# Nanobody substitutions against an archaeal plasmid stabilization system protein

Target, a plasmid stabilization system protein from unclassified Candidatus Bathyarchaeota: MGSKLASFWTAKFTGTFKRGYKRLSGGVRRRVETAIEMLLSSKDPRKEGHRLHGPWEGCYSYEIGLKHRLIYKVEFERKEIEFLAVGTHKIY

Starting nanobody, numbered sequentially along the chain: QVQLVESGGGLVQTGDSLRLSCAASGRTLDNYWMGWFRQAPGKERELVAAISWNGRLTYYADFAKGRFTISRDNAKNMLYLRMSSLKPEDTAVYYCAALRLLSIYGIDKDEVYWGQGTQVTVSS

Predicted starting complex, target first:
Amino acid sequence: MGSKLASFWTAKFTGTFKRGYKRLSGGVRRRVETAIEMLLSSKDPRKEGHRLHGPWEGCYSYEIGLKHRLIYKVEFERKEIEFLAVGTHKIY
Amino acid sequence: QVQLVESGGGLVQTGDSLRLSCAASGRTLDNYWMGWFRQAPGKERELVAAISWNGRLTYYADFAKGRFTISRDNAKNMLYLRMSSLKPEDTAVYYCAALRLLSIYGIDKDEVYWGQGTQVTVSS
């Protein structure tokens, strides 16, 4: 049974994500792109990452290699993933 | 080296359908999206549709939704755009492109590979 729709999720990107992305090396950028594609293709993107708490309540973190994290939020009613930040774990 | 060659353009009438093809050759572009852009005289080149390497993700411009279908055949290194219910406003040069995901969203300005284009003209 494969997907019969064009895509599962629509992507949105914040200014904070864009600034963090621009600081990344080309190699890390490629890994981030791969992670975003995987999340956009996932049946449930929440299961792909780790749930966050406190200031980031309702958001998730996906590990990019050893040092980097991709922070995102899943909006089920709009079928959207909002990518909030990317960088080293200091972005928490 | 990567080469992209479009074909299938031509003169058609309002309401017709047309399928564009793009043959890719040269080195493999792992993790690249493929897409169709168009440019009418006096206008900026605009994205029509894009599809991920594995074909599972697609993006369509608003004017293309419901009328155009993008697909790819990785075994043949081909990209397609099926256009239906064509209108005079669809008249443009159509370009095949290979690009990164975030270039589609205007975030990454990395290299985009372009074909030479194929003319589509839709008469009244």

All structures and binding outcomes here are computed predictions, and none has been measured.

## L57F, I107L, D110F

In the starting nanobody, CDR2's Leu57 rests against target Ser7, Glu37, Leu40 and Ser41. In CDR3, Ile107 packs against target Phe13, Lys18 and Tyr21, while Asp110 grazes Arg29.

The candidate underperforms badly in silico. No reliable pose emerges, so the loss cannot be traced to a particular substitution.

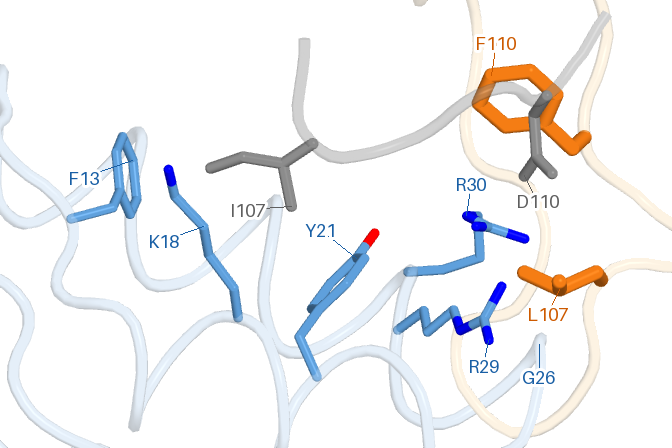
I107L and D110F overlaid on the earlier pose near Phe13, Tyr21 and Arg29, with old side chains gray, new ones orange and target residues blue. Dashes in these pictures mark polar contacts in a single prediction; a bond that most other predictions lack is treated as absent in the text.

## W33Y, R100I, I107V, D108N

Alongside Ile107, this changes CDR1's Trp33, which packs and hydrogen-bonds with target Glu37. CDR3's Arg100 forms a salt bridge with target Glu33 and leans on the like-charged Arg30, while binder Asp108 hydrogen-bonds to target Tyr21.

Computed binding goes down sharply. The complex is too uncertain to interpret, though removing Arg100's charge is a plausible contributor.

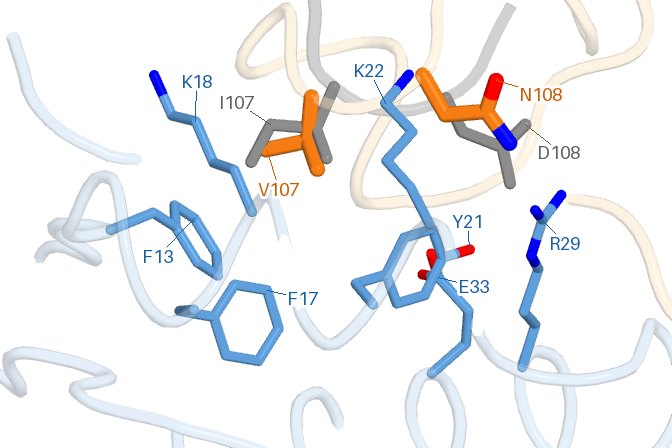
I107V and D108N near target Phe13, Lys18 and Tyr21.

## L57E, T58G, R100K

Binder Leu57 and Arg100 change with Thr58, whose backbone hydrogen-bonds to that of target Ala6.

The combination is predicted to weaken binding greatly. There is no dependable pose, but Glu57 could bring an unfavorable negative charge beside target Glu37.

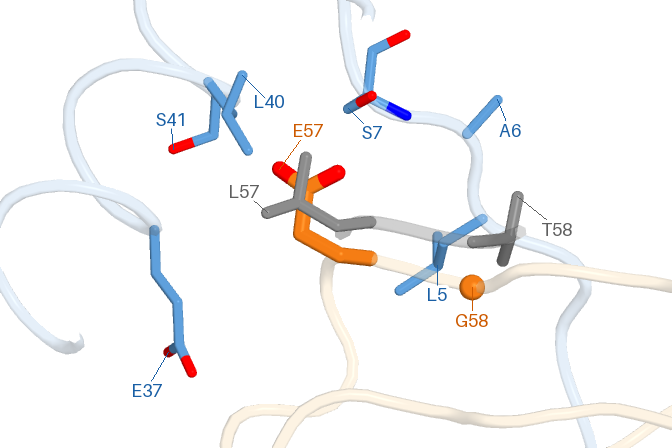
L57E and T58G near target Ala6, Glu37 and Leu40.

## R56P, R100G, D108Y

Binder Arg56 only brushes target Ala6 and Ser7, whereas Arg100 and Asp108 make polar bonds to target Glu33 and Tyr21.

Computed binding drops steeply. Pro56 and Gly100 hardly reach the target, and Tyr108 finds no stable partner. New hydrogen bonds from binder Ser52 and the Leu101 backbone apparently cannot offset the lost salt bridge and packing.

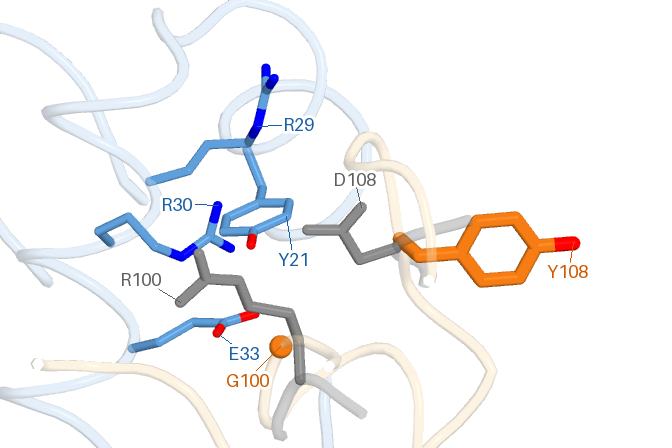
D108Y and R100G near target Tyr21, Arg30 and Glu33.

## L101I, L102M, E111D

In CDR3, Leu101 touches target Ile36, and Leu102 sits among Phe13, Phe17, Tyr21, Glu33 and Ile36. Binder Glu111 has no lasting contact.

This candidate outperforms the start in silico and becomes the working design. Ile101 lies against target Glu33 and Glu37, Met102 keeps leucine's partners except Phe17, and Asp111 skims Arg30. Binder Asp108 gains a salt bridge to target Arg29. Flexible methionine may suit this largely hydrophobic patch, but no substitution can be credited individually.

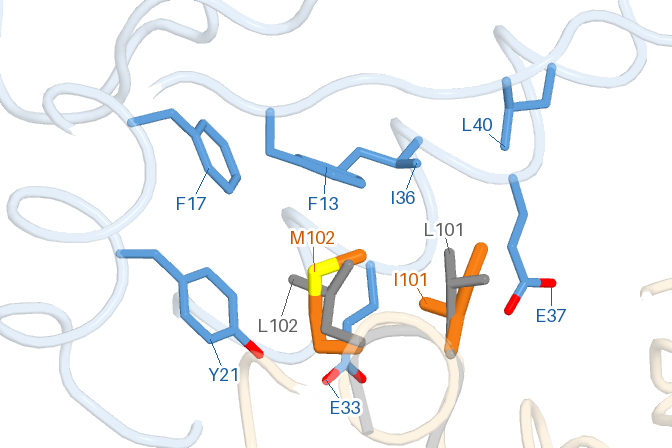
L102M and L101I near target Phe13, Tyr21, Glu33 and Ile36.

## N54D

Asn54, in CDR2, makes no steady contact with the target.

Computed binding is essentially unchanged, and the working design stands. Asp54 also stays clear of the target, probably leaving its charge with little to act on.

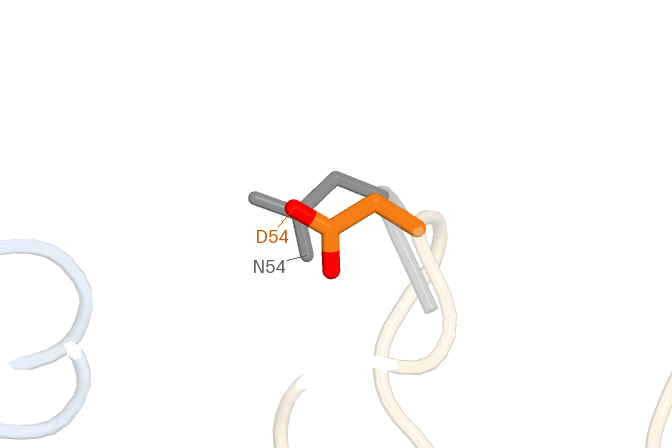
N54D, with no target residue near enough to draw.

## R100K, I101L, I107V

Binder Arg100 and Ile101 both touch target Glu33, and Ile107 lies against Phe13, Lys18 and Tyr21.

These conservative substitutions underperform by a wide margin in silico. Leu101 returns to target Ile36 and Val107 keeps isoleucine's partners, but Lys100 touches Glu33 without a salt bridge. Binder Trp33 and Asp108 also lose contacts. Arginine's reach and broad guanidinium group may matter beyond its charge.

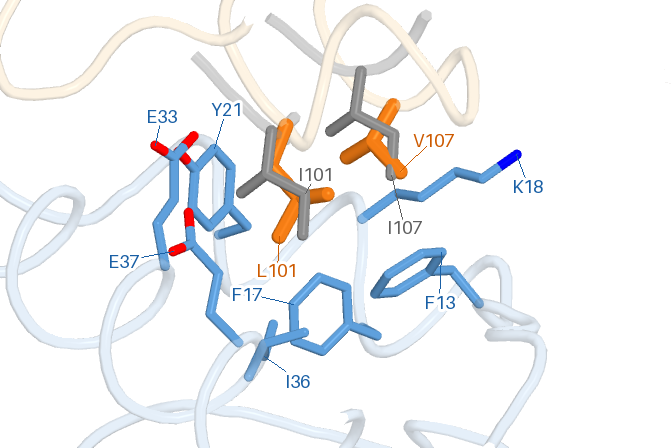
I107V and I101L near target Phe13, Tyr21 and Ile36.

## W33N

Binder Trp33 offers target Glu37 a hydrogen bond and a wide packing surface.

This substitution alone is predicted to weaken binding severely. No credible pose remains. Asparagine can donate hydrogen bonds too, so the indole's size and position probably matter.

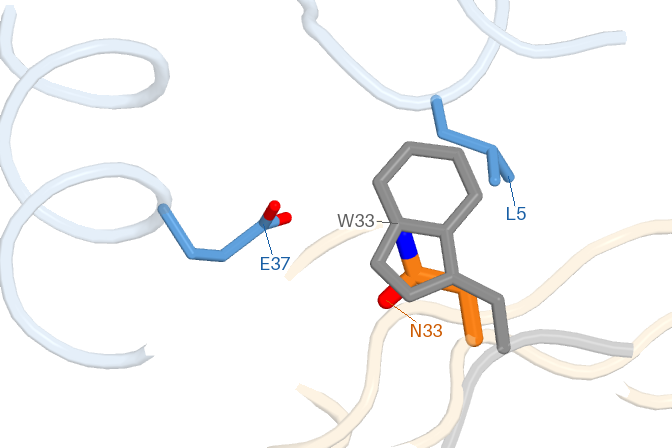
W33N near target Leu5 and Glu37.

## L29S, M102L, D108N

CDR1's Leu29 has no regular target partner, and Met102 occupies the hydrophobic patch. Binder Asp108 hydrogen-bonds to target Tyr21 and pairs with Arg29 and Arg30, though it also lies near Glu33.

Computed binding holds about level, and nothing is carried forward. Ser29 stays off the interface, Leu102 regains target Phe17, and Asn108 merely packs against Tyr21. The salt bridges of Asp108 seem dispensable, perhaps because neutralizing it also relieves repulsion from Glu33.

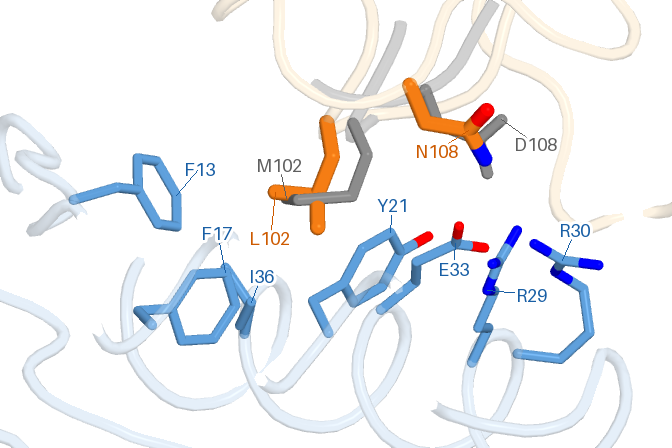
M102L and D108N near target Phe17, Tyr21 and Arg29.

## I104V

Ile104 lies in CDR3 without consistently touching the target.

Computed binding goes up, and Val104 joins the working design. Valine makes no steady contact either, so the contacts do not explain the gain.

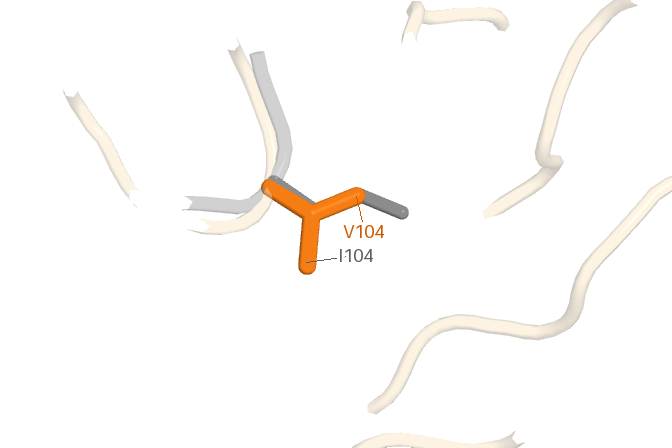
I104V, with no target residue within drawing range.

## R56E, T58S, R100T, Y105W

In the working design, Arg56 touches target Phe8, Thr58 has no stable contact, and Arg100 pairs with target Glu33. CDR3's Tyr105 covers target Ala11 and Phe13.

A large fall in computed binding follows. No trustworthy pose is found, although threonine could not supply Arg100's salt bridge.

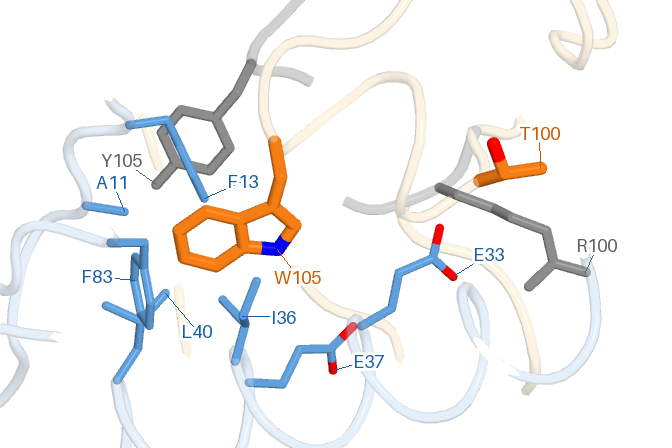
Y105W and R100T overlaid on the earlier pose near target Ala11, Phe13 and Glu33.

## S52R, Y105F, I107M

CDR2's Ser52 has no steady partner, while binder Tyr105 and Ile107 both pack against target Phe13.

The candidate heavily underperforms the working design in silico. Yet Arg52 forms a salt bridge with target Glu37, Phe105 adds Leu40, and Met107 trades Tyr21 for Phe17. Binder Asp108 stops packing against Tyr21, so a looser hold on that ring may contribute. Added contacts do not guarantee better predicted binding.

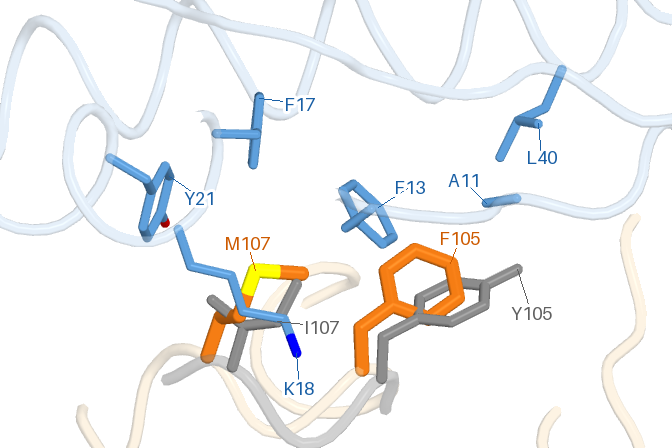
I107M and Y105F near target Phe13, Tyr21 and Leu40.

## R100F

Binder Arg100, which lies against target Arg30 and pairs with Glu33, changes on its own.

Predicted binding weakens drastically. The model settles on no convincing pose, suggesting that losing the salt bridge outweighs any relief of repulsion from Arg30.

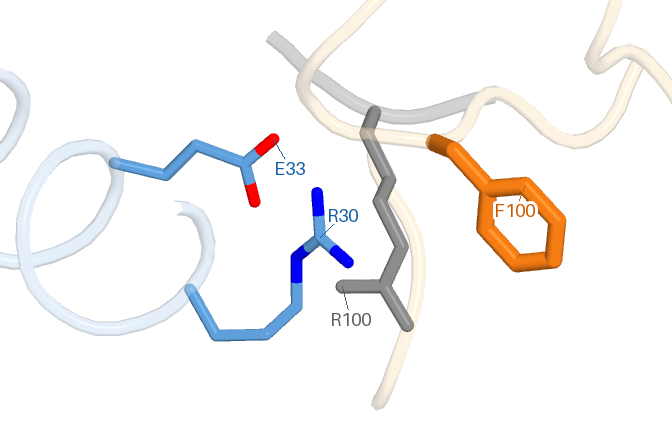
R100F overlaid on the earlier pose beside target Arg30 and Glu33.

## R100Y

The same arginine, partner to target Glu33, becomes an aromatic residue with a hydroxyl group.

Computed binding again goes far down. The nanobody adopts a different pose, with Tyr100 against target Tyr21 and Lys22. Arginine's pairing with Glu33 likely helps set the orientation.

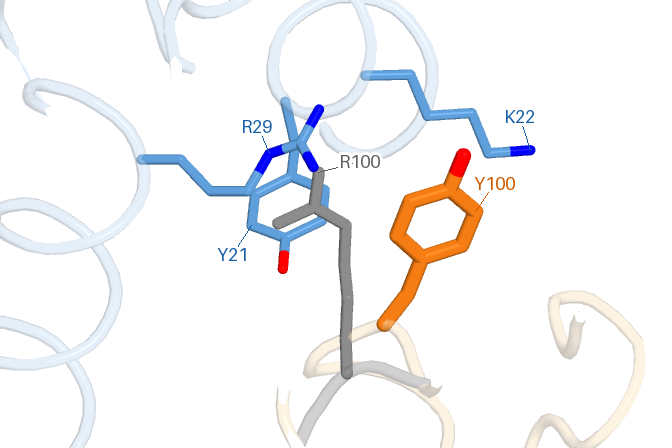
R100Y near target Tyr21 and Lys22, with the old binder overlaid on the new pose.

## N54D, D108V, K109T, V112I

Of these binder residues, only Asp108 steadily engages the target, bonding with Tyr21 and Arg29 while sitting near Glu33.

The set is predicted to strengthen binding and is carried into the working design. Val108 packs against target Tyr21, and the other new residues stay off the interface. Binder Ile107 shifts from Tyr21 to Phe17, while Ile101 and Met102 lose Glu37 and Glu33, respectively. A nonpolar neighbor may suit Tyr21's ring, but valine's effect is not isolated.

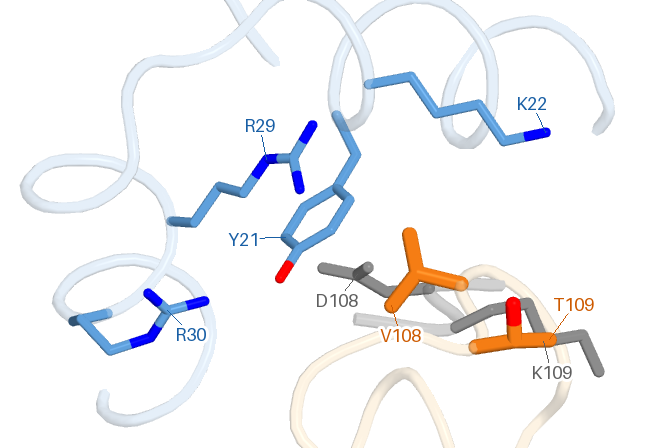
D108V and K109T near target Tyr21, Arg29 and Arg30.

## D54E, G55V, I107A

Binder Asp54 makes no steady contact, Gly55 grazes target Leu5, and Ile107 packs against target Phe13, Phe17 and Lys18.

Computed binding goes down, so the working design is retained. Glu54 and Val55 find no partners, and Ala107 reaches only Lys18. Lost packing against the phenylalanines is a likely cause, though valine might also strain CDR2 by replacing glycine.

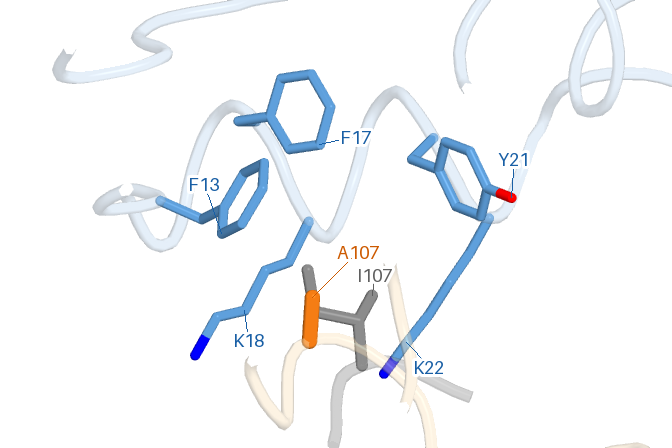
I107A near target Phe13, Phe17 and Lys18.

## The resulting design

The best design carries N54D, L101I, L102M, I104V, D108V, K109T, E111D and V112I. It has a confidently modelled interface and far outperforms the start in silico.

Final sequence: QVQLVESGGGLVQTGDSLRLSCAASGRTLDNYWMGWFRQAPGKERELVAAISWDGRLTYYADFAKGRFTISRDNAKNMLYLRMSSLKPEDTAVYYCAALRIMSVYGIVTDDIYWGQGTQVTVSS

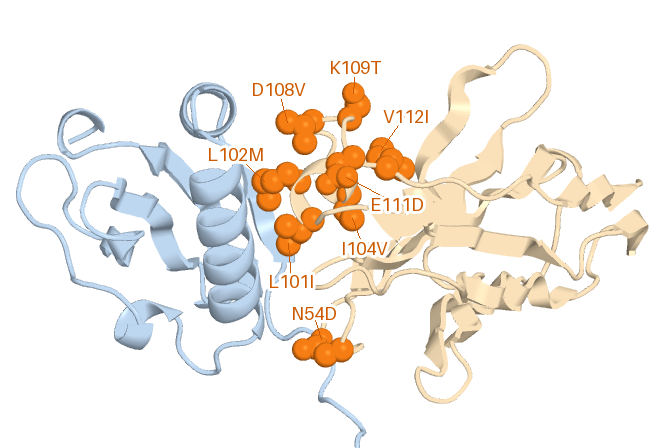
The final complex, with the target pale blue, the binder pale orange and side chains that differ from the start as orange spheres.

## What the target wants

The predictions favor arginine at binder position 100, paired with target Glu33, and tryptophan at 33, hydrogen-bonded to target Glu37. Single substitutions at either position are very costly, and every candidate replacing Arg100 underperforms, even with lysine.

They also favor hydrophobic coverage of target Ala11, Phe13, Phe17, Tyr21 and Ile36. CDR3 provides it through methionine or leucine at 102, Tyr105, Ile107 and Val108, a position that needs no charge. Binder Ile101 packs against target Glu33, and Leu57 against Glu37 and Leu40. Valine is preferred over isoleucine at 104, for reasons unclear.

Avoid replacing Arg100 or Trp33, and be wary of changing Leu57, Tyr105 or Ile107. Candidates altering those last three all lose computed binding, although each also carries other substitutions.